# Redesigning a minibinder against a bacterial response regulator

Target, a bacterial response regulator: MSDTKARLLLVDDEESFRTTLGKRLTERQYDVKSVGSGMEALDLLATTPIDVVILDIRMPGLSGIETLAEIRAKHLGVEVVLLTGHGDVPSAVEGMRLGAFDYLMKPYEIEGLLAKIEEAHAVKKEREERLRKAEERAQLDRLEKSMRF

Starting binder: SSEERYERLLRLKQDVTDLLYEQSEALTKRKEEAAASGGGDDDEFEAEMEAILEALSPAQRFFRRELQKLQ

Modelled complex:
């Protein structure tokens, strides 16, 4: 149970990149979904459990930074790792300010990306455990209060 | 109290983040002024921005982990 691989969403408008990276991650036993736009990512997140989003900053239409802001506002349990090229570094700074978990500069080694994914997933799991324990205590407190009268 | 420690740590996080973001804004403004004058070195700009990002990333991860410990 605690060894469950992260459920991944890959967001990048380049099909060849999505296919290649998606295949490599699937070979590493990750559950990988992929979409070509920020709007598709938001639509999928509304109906599909995802742990970590791998988000390219440069996309036509809804930008990677706009997509990140929506994820942070509406999907608090989801961690975001930004992929940035050298021309996108100012946007990556803004993304980190907006609460992305981390970034990775292109070109990158796959092992570096895997490390970021695992770190992000661990933070998500820690947050979920804290929330579960807090809800459990709150339920006990409510029961105790109702029984003391 | 842990609430006081949480608030102090959150304020420090905001101060560090704001400082680094202000540096990135100042750098962007200098690049825009250089481009208007027909000059500028895009490689130098990118290296300076990467240094800001390299400082921001571990700081944000540190603050996220430490703030989570206090909740």
């Amino acid at each position: 149970m605690s060894d469950t691989k992260a459920r991944l969403l890959l967001v990048d408008d380049e099909e060849s990149f999505r296919t290649t990276l998606g295949k490599r991650l699937t070979e590493r036993q990750y559950d990988v979904k992929s979409v070509g736009s920020g709007m598709e990512a938001l639509d999928l997140l509304a109906t599909t459990p995802i742990d970590v989003v791998i988000l390219d900053i440069r996309m036509p239409g809804l930008s990677g930074i706009e997509t990140l802001a929506e994820i942070r506002a509406k999907h608090l349990g989801v961690e975001v790792v930004l992929l940035t090229g050298h021309g996108d570094v100012p946007s990556a700074v803004e993304g980190m300010r907006l609460g992305a978990f981390d970034y990775l500069m292109k070109p990158y080694e796959i092992e570096g990306l895997l490390a970021k994914i695992e770190e992000a997933h661990a933070v998500k799991k820690e947050r979920e455990e804290r929330l579960r324990k807090a809800e459990e205590r709150a339920q006990l407190d409510r029961l105790e209060k109702s029984m003391r009268f | 109290s842990s609430e006081e420690r949480y608030e102090r740590l959150l304020r420090l996080k905001q101060d560090v983040t704001d400082l680094l973001y202000e540096q990135s804004e100042a750098l962007t403004k200098r690049k825009e002024e250089a481009a208007a004058s027909g000059g500028g070195d895009d490689d130098e700009f990118e290296a300076e921005m990467e240094a800001i990002l390299e400082a921001l990333s571990p700081a944000q991860r540190f603050f996220r982990r430490e703030l989570q410990k206090l909740q």

All structures and outcomes here were computed, and none was measured.

## 1. Glu46→Asn

Glu46, in the binder's second helix, grazed target His86, Gly87 and Val89. With Glu46→Asn, the binder was predicted to bind more tightly, and this design became the current lead. Asn46 made no steady contact. Elsewhere, binder Arg64 gained a hydrogen bond to the target's Phe101 backbone and moved away from its like-charged Arg72, but lost a salt bridge to its Glu79. These mixed shifts did not clearly explain the gain.

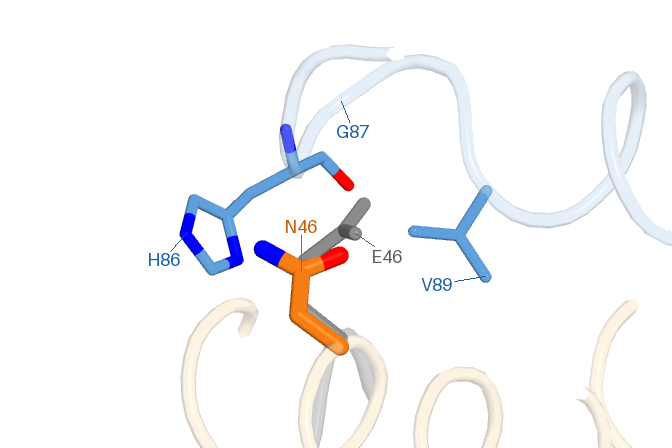
Glu46→Asn beside target His86, Gly87 and Val89, with the old side chain gray, the new one orange and the target's residues blue. Each close-up shows one of several predicted models, with close polar atoms joined by dashes; the text counts only contacts that most of the models share.

## 2. Tyr21→Met, Phe45→Met and Leu53→Tyr

Tyr21, in the first helix, lay against target Arg97. In the second, Phe45 touched target Pro90, and Leu53 nestled among target Val89, Ala92, Val93 and Tyr103. The prediction classed this design as strongly affinity-reducing, and it was dropped. No reliable binding arrangement emerged. Tyrosine may have been too bulky for the leucine's hydrophobic site, although any of the changes could have contributed.

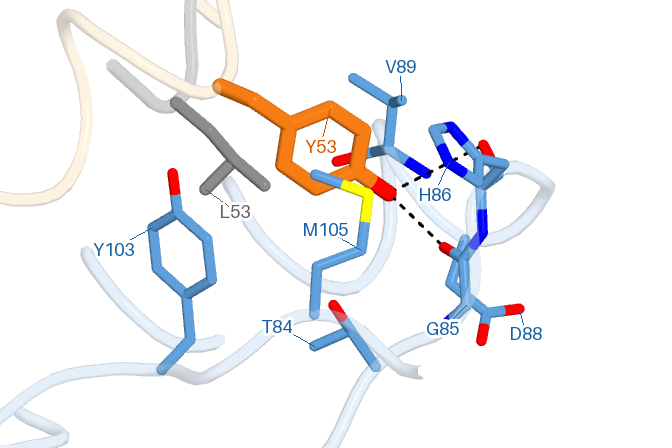
Leu53→Tyr among target residues including His86, Val89, Tyr103 and Met105.

## 3. Leu53→Ser and Arg64→Gln

Leu53 occupied the same hydrophobic site, while Arg64 touched target Phe101 and Val123 and hydrogen-bonded to the Phe101 backbone. For predicted binding, the pair was highly detrimental and was discarded. The binder could not be placed with confidence. Small, polar serine probably left the site unfilled, though its effect was not separated from that of Gln64.

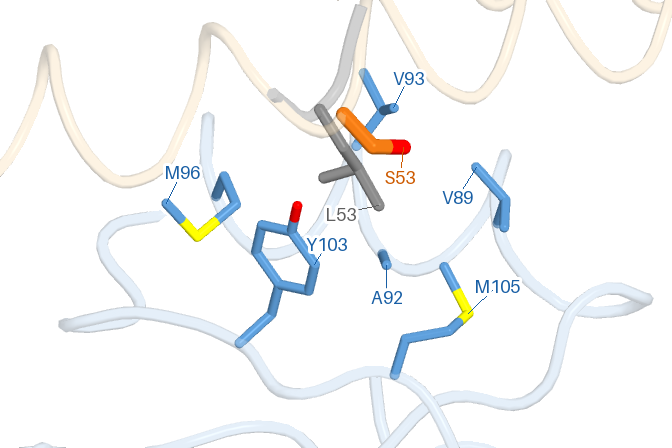
Leu53→Ser, laid onto the earlier design's pose, with target Val89, Ala92, Val93 and Tyr103.

## 4. Gln60→Val and Arg61→Lys

In the second helix, Gln60 brushed target Met96 and Ala100, and Arg61 formed salt bridges with target Asp102 and Glu119. The computed verdict was an improved binder, which became the current lead. Val60 settled against Met96, while Lys61 kept both bridges and packed against target Phe101 and Asp102. The binder also shifted, so that target Pro90 met its Tyr21, Ser24 and Glu25 instead of Phe45 and Met49. Better nonpolar packing plausibly helped, but neither change was tested alone.

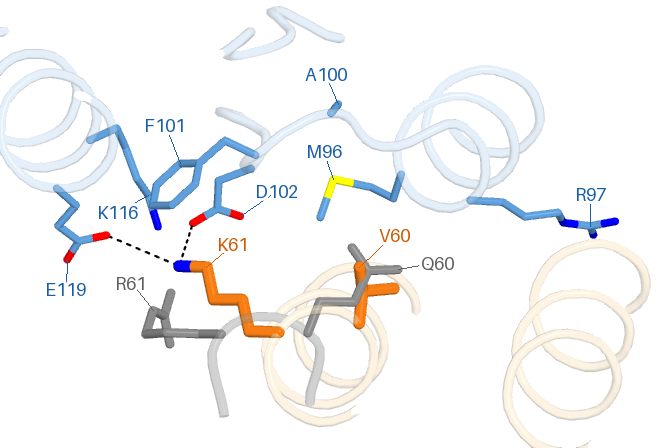
Gln60→Val and Arg61→Lys with target Met96, Phe101, Asp102 and Glu119.

## 5. Met49→Leu, Glu54→Arg and Leu56→Val

Along the second helix, Met49 touched target Val89, Glu54 skimmed target Tyr103, and Leu56 rested on target Val93 and Met96. Adding these changes was expected to tighten binding, and all were carried forward. Leu49 retained Val89, Val56 retained Met96, and position 54 gained a hydrogen bond to Tyr103. That bond involved backbone, so it was no evidence that arginine's charge was needed. The branched hydrophobic residues may simply have fitted more snugly.

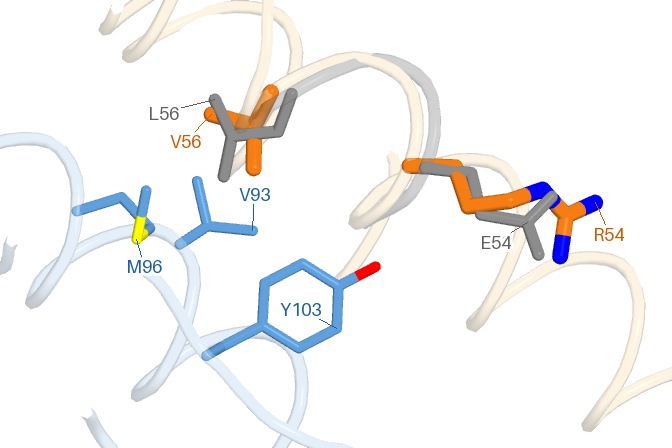
Leu56→Val and Glu54→Arg with target Val93, Met96 and Tyr103.

## 6. Ser24→Leu and Gln68→Asp

Ser24, in the first helix, sat against target Pro90, and Gln68, late in the second, just reached target Arg130. Against the current lead, this design lost heavily on predicted affinity and was set aside. Leu24 touched Pro90 and target Val93, and Asp68 formed a salt bridge with Arg130. However, binder Tyr21 and Glu25 left Pro90, and the hydrogen bond at position 54 disappeared. The larger leucine may have displaced its neighbors, costing more than the new contacts supplied.

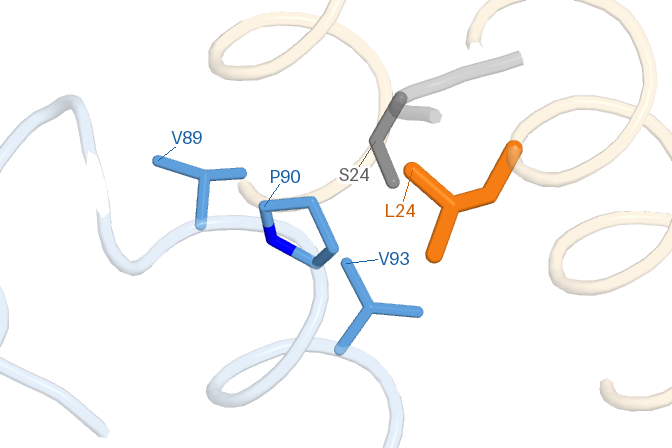
Ser24→Leu with target Val89, Pro90 and Val93.

## 7. Leu10→Glu and Tyr21→Asp

In the first helix, Leu10 had no steady target contact, whereas Tyr21 covered target Pro90 and Val93. With these changes, the binder was predicted to bind less tightly, so the current lead stood. Asp21 formed a salt bridge with target Arg97, but the binder shifted, and its Thr17 and Asp18 lost their hold on that arginine. The new bridge apparently replaced existing interactions rather than adding to them.

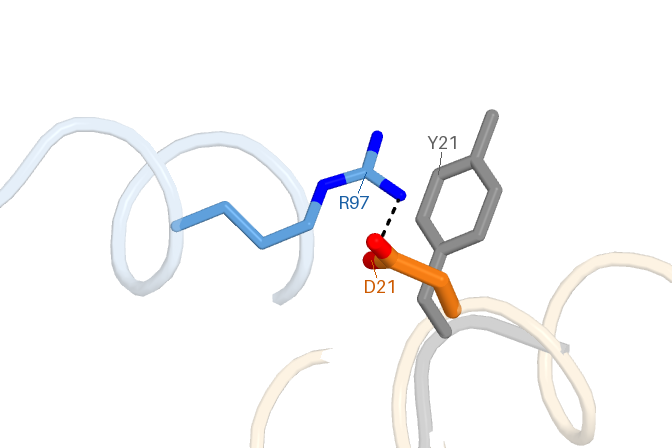
Tyr21→Asp beside target Arg97, with the old binder laid onto the new pose.

## 8. Gln71→Asp

Gln71, the binder's last residue, made no lasting contact with the target. The change was classed as neutral for predicted affinity and was not kept. Asp71 also stayed clear of the target, which probably explained the indifference.

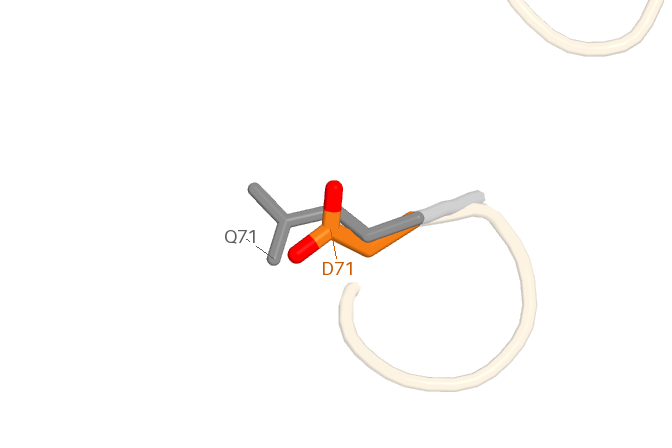
Gln71→Asp, with no target residue close enough to be drawn.

## 9. Leu49→Val, Glu50→Lys and Lys61→Leu

Leu49 touched target Val89, Glu50 lay against target Met105, and Lys61 bridged target Asp102 and Glu119. For modelled binding, the combination was severely detrimental and was abandoned. No dependable complex was obtained. Leucine could not form lysine's salt bridges, a plausible cost, but the shorter residue at 49 and reversed charge at 50 were also suspects.

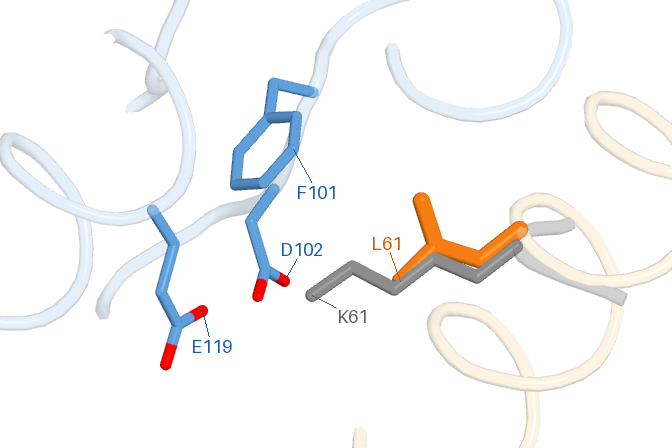
Lys61→Leu with target Phe101, Asp102 and Glu119.

## 10. Asp18→Glu, Glu50→Gln and Arg64→Ile

Asp18, in the first helix, paired with target Arg97, and Glu50 touched target Met105. Arg64 paired with target Glu79, though near the target's positive Arg72 and Arg127. The predicted verdict was a greatly impaired binder, and the current lead remained. The binder's placement became uncertain. Removing the charges at 50 and 64 may have outweighed any relief from repulsion, but no single cause was established.

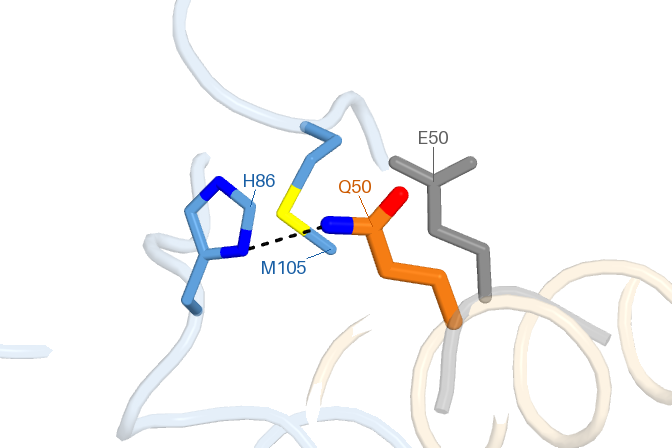
Glu50→Gln with target His86 and Met105.

## 11. Glu50→Asn

Glu50, in the second helix, rested against target Met105. Introducing asparagine was expected to weaken binding, and the change was rejected. Asn50 hydrogen-bonded to target His86 but no longer packed on Met105. This single change suggested that glutamate's reach or charge mattered. Lysine and glutamine, both long enough but not acidic, had also appeared in poorly predicted designs.

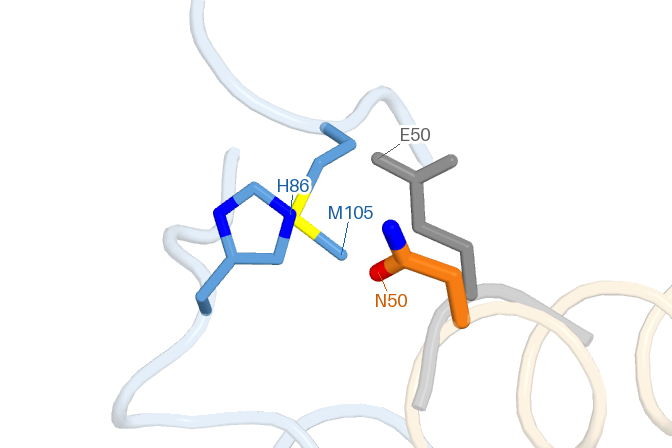
Glu50→Asn with target His86 and Met105.

## 12. Thr17→Ile and Gln68→Met

Thr17, in the first helix, leaned on target Arg97, and Gln68 grazed target Arg130. This design roughly tied with the current lead on predicted affinity and was not adopted. Ile17 kept the Arg97 contact, and Met68 packed against Arg130. An arginine's hydrocarbon stem can accept nonpolar neighbors, but these apparently offered no net advantage.

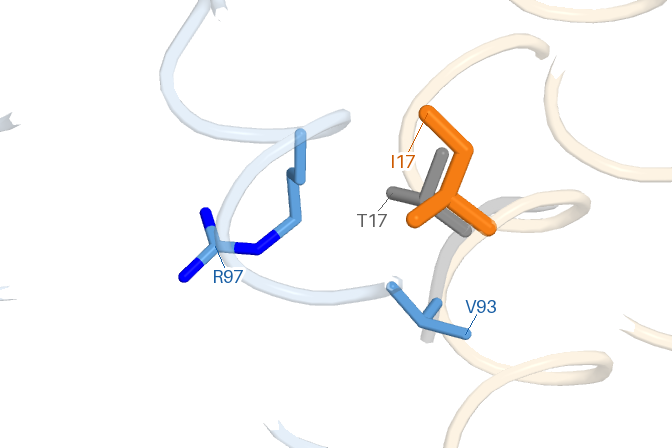
Thr17→Ile with target Val93 and Arg97.

## 13. Gln14→Leu and Ile52→Leu

Gln14, in the first helix, lay against target Arg97, while Ile52, in the second, lightly touched target Val93. With both replaced by leucine, the binder was predicted to hold less tightly, and neither change was kept. Leu14 only brushed Arg97, and Leu52 had no steady contact. Both contacts had loosened, and position 14 may have been better suited to a polar partner for arginine.

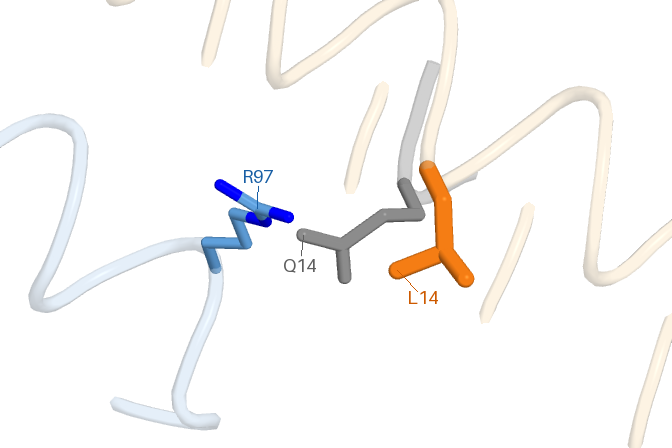
Gln14→Leu beside target Arg97.

## 14. Lys13→Arg, Gln14→Glu and Thr17→Leu

All three first-helix residues faced target Arg97, with Lys13 just reaching it and Gln14 and Thr17 packed against it. The prediction classed this design as affinity-enhancing, making it the current lead. Arg13 hydrogen-bonded to the Arg97 backbone, Glu14 formed a salt bridge with its side chain, and Leu17 packed alongside. Matching an arginine's backbone, charge and stem together probably helped, although the individual shares were unknown.

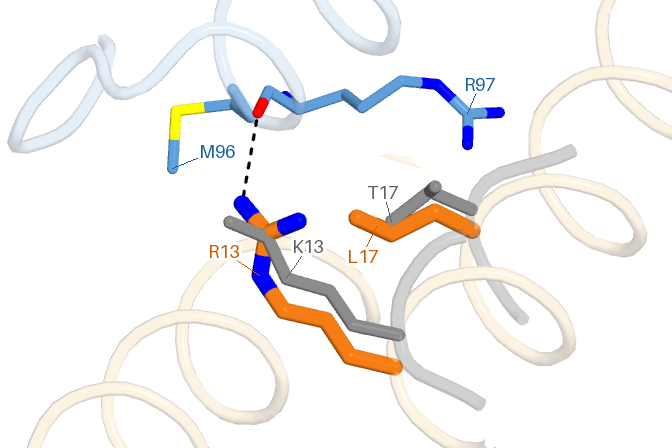
Thr17→Leu and Lys13→Arg with target Met96 and Arg97.

## 15. Asp42→Gln

Asp42, near the start of the second helix, had no regular target partner. For predicted binding, Asp42→Gln was neutral, and the current lead was retained. Gln42 found no partner either, so the charge here seemed unimportant to the interface.

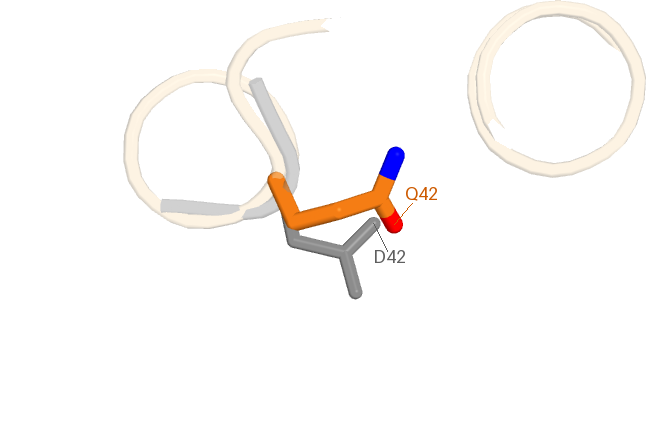
Asp42→Gln, with no target residue near enough to show.

## 16. Ser2→Val and Gln71→Asp

Ser2 and Gln71 lay at opposite ends of the binder's sequence, neither in steady contact with the target. The computed verdict was an equivalent binder, which was not taken forward. Both replacements stayed off the interface, probably explaining the tie. Binder Leu17 gained a backbone hydrogen bond to target Arg97, without evident benefit.

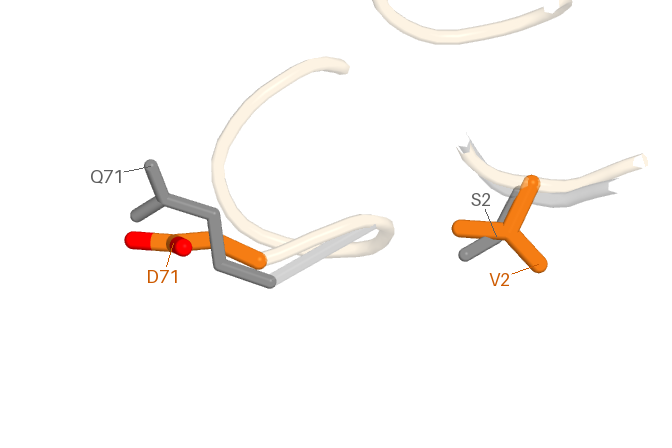
Ser2→Val and Gln71→Asp, with no target residue within drawing range.

## 17. Tyr21→Gly, Ser24→Ala and Thr28→Val

Along the first helix, Tyr21 covered target Pro90 and Val93, Ser24 touched Pro90, and Thr28 grazed it. Adding these changes was expected to make little difference to binding, and the current lead stayed. Gly21 hardly reached Val93, but Ala24 packed against target Val89 and Pro90, and Val28 against Pro90. The tyrosine was therefore dispensable in this setting, perhaps because the small nonpolar neighbors compensated.

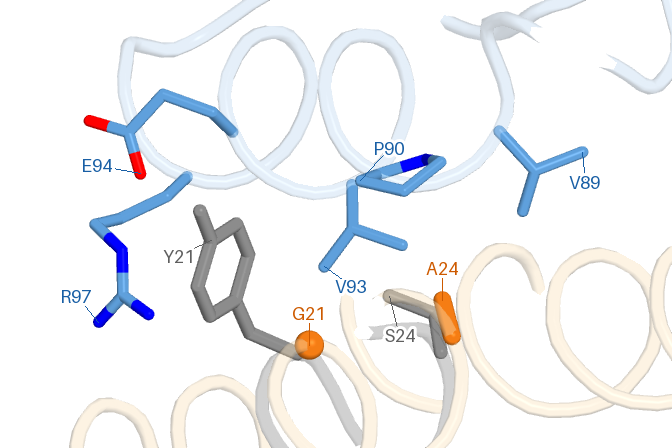
Ser24→Ala and Tyr21→Gly with target Val89, Pro90 and Val93.

## 18. Arg13→Lys, Leu17→Lys and Tyr21→Asn

Arg13 hydrogen-bonded to the backbone of target Arg97, Leu17 lay along that residue, and Tyr21 touched target Pro90 and Val93. Against the current lead, this design lost badly on predicted affinity and was discarded. No trustworthy binding position was found. Lys17 would have put a positive charge beside Arg97, and Asn21 a polar group on a hydrophobic surface, so either could have been responsible.

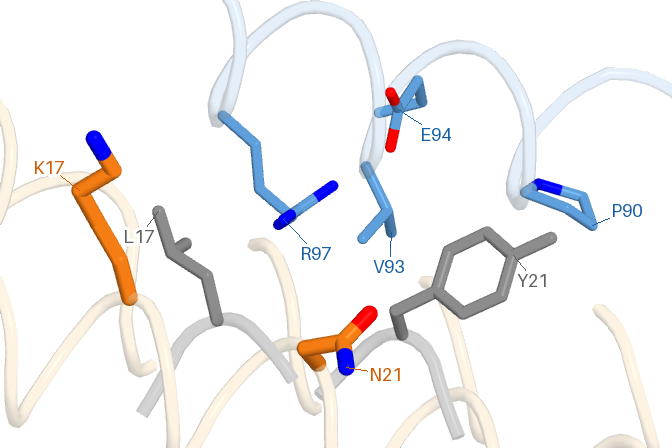
Tyr21→Asn and Leu17→Lys with target Pro90, Val93, Glu94 and Arg97.

## 19. Leu17→Ala, Leu20→Phe and Leu53→Asp

Leu17 touched target Arg97, Leu20 skimmed target Val93, and Leu53 filled the site formed by target Val89, Ala92, Val93 and Tyr103. With these changes, the binder was predicted to bind far less tightly, and they were dropped. Ala17 still touched Arg97 and Phe20 packed on Val93, but the binder shifted and Asp53 lay against target Met105 instead. Burying a carboxylate is costly, which probably drove it from the hydrophobic site, though this change was not isolated.

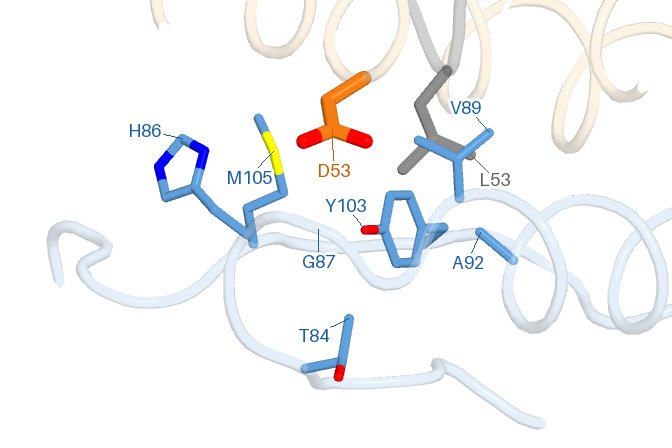
Leu53→Asp among target residues including Val89, Ala92, Tyr103 and Met105.

## The final design

The best was design 14, which accumulated the changes from designs 1, 4, 5 and 14. It had a confidently modelled interface and was predicted to bind far better than the starting binder.

Final binder: SSEERYERLLRLREDVLDLLYEQSEALTKRKEEAAASGGGDDDEFNAELEAILRAVSPAVKFFRRELQKLQ

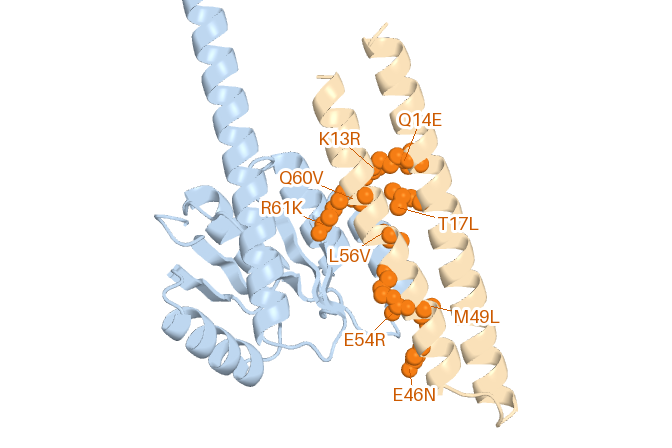
The final complex, with the target pale blue, the binder pale orange and side chains that differ from the start shown as orange spheres.

## What the predictions favor

The predictions favored a hydrophobic second-helix face, with binder Leu49, Leu53, Val56 and Val60 covering target Val89, Ala92, Val93, Met96 and Tyr103. Leu53 appeared central, since every design that made it aromatic, polar or charged fared far worse, albeit alongside other changes.

Around this face, they favored glutamate at binder position 50 beside target Met105, and a positive residue at 61 for target Asp102 and Glu119. Binder Ser57 hydrogen-bonded to that aspartate, and Arg64 paired with target Glu79. On the first helix, target Arg97 was best met by a backbone hydrogen bond from Arg13, acids at 14 and 18, and a nonpolar residue at 17. Near target Pro90, a small residue at binder position 24 suited the models, and Tyr21 could be given up when its neighbors became more nonpolar.

The predictions argued against a positive charge at binder position 17, aspartate or asparagine at 21, bulk at 24, and new salt bridges gained at the expense of existing packing. Changes at positions 2, 42 and 71, away from the target, offered no predicted gain.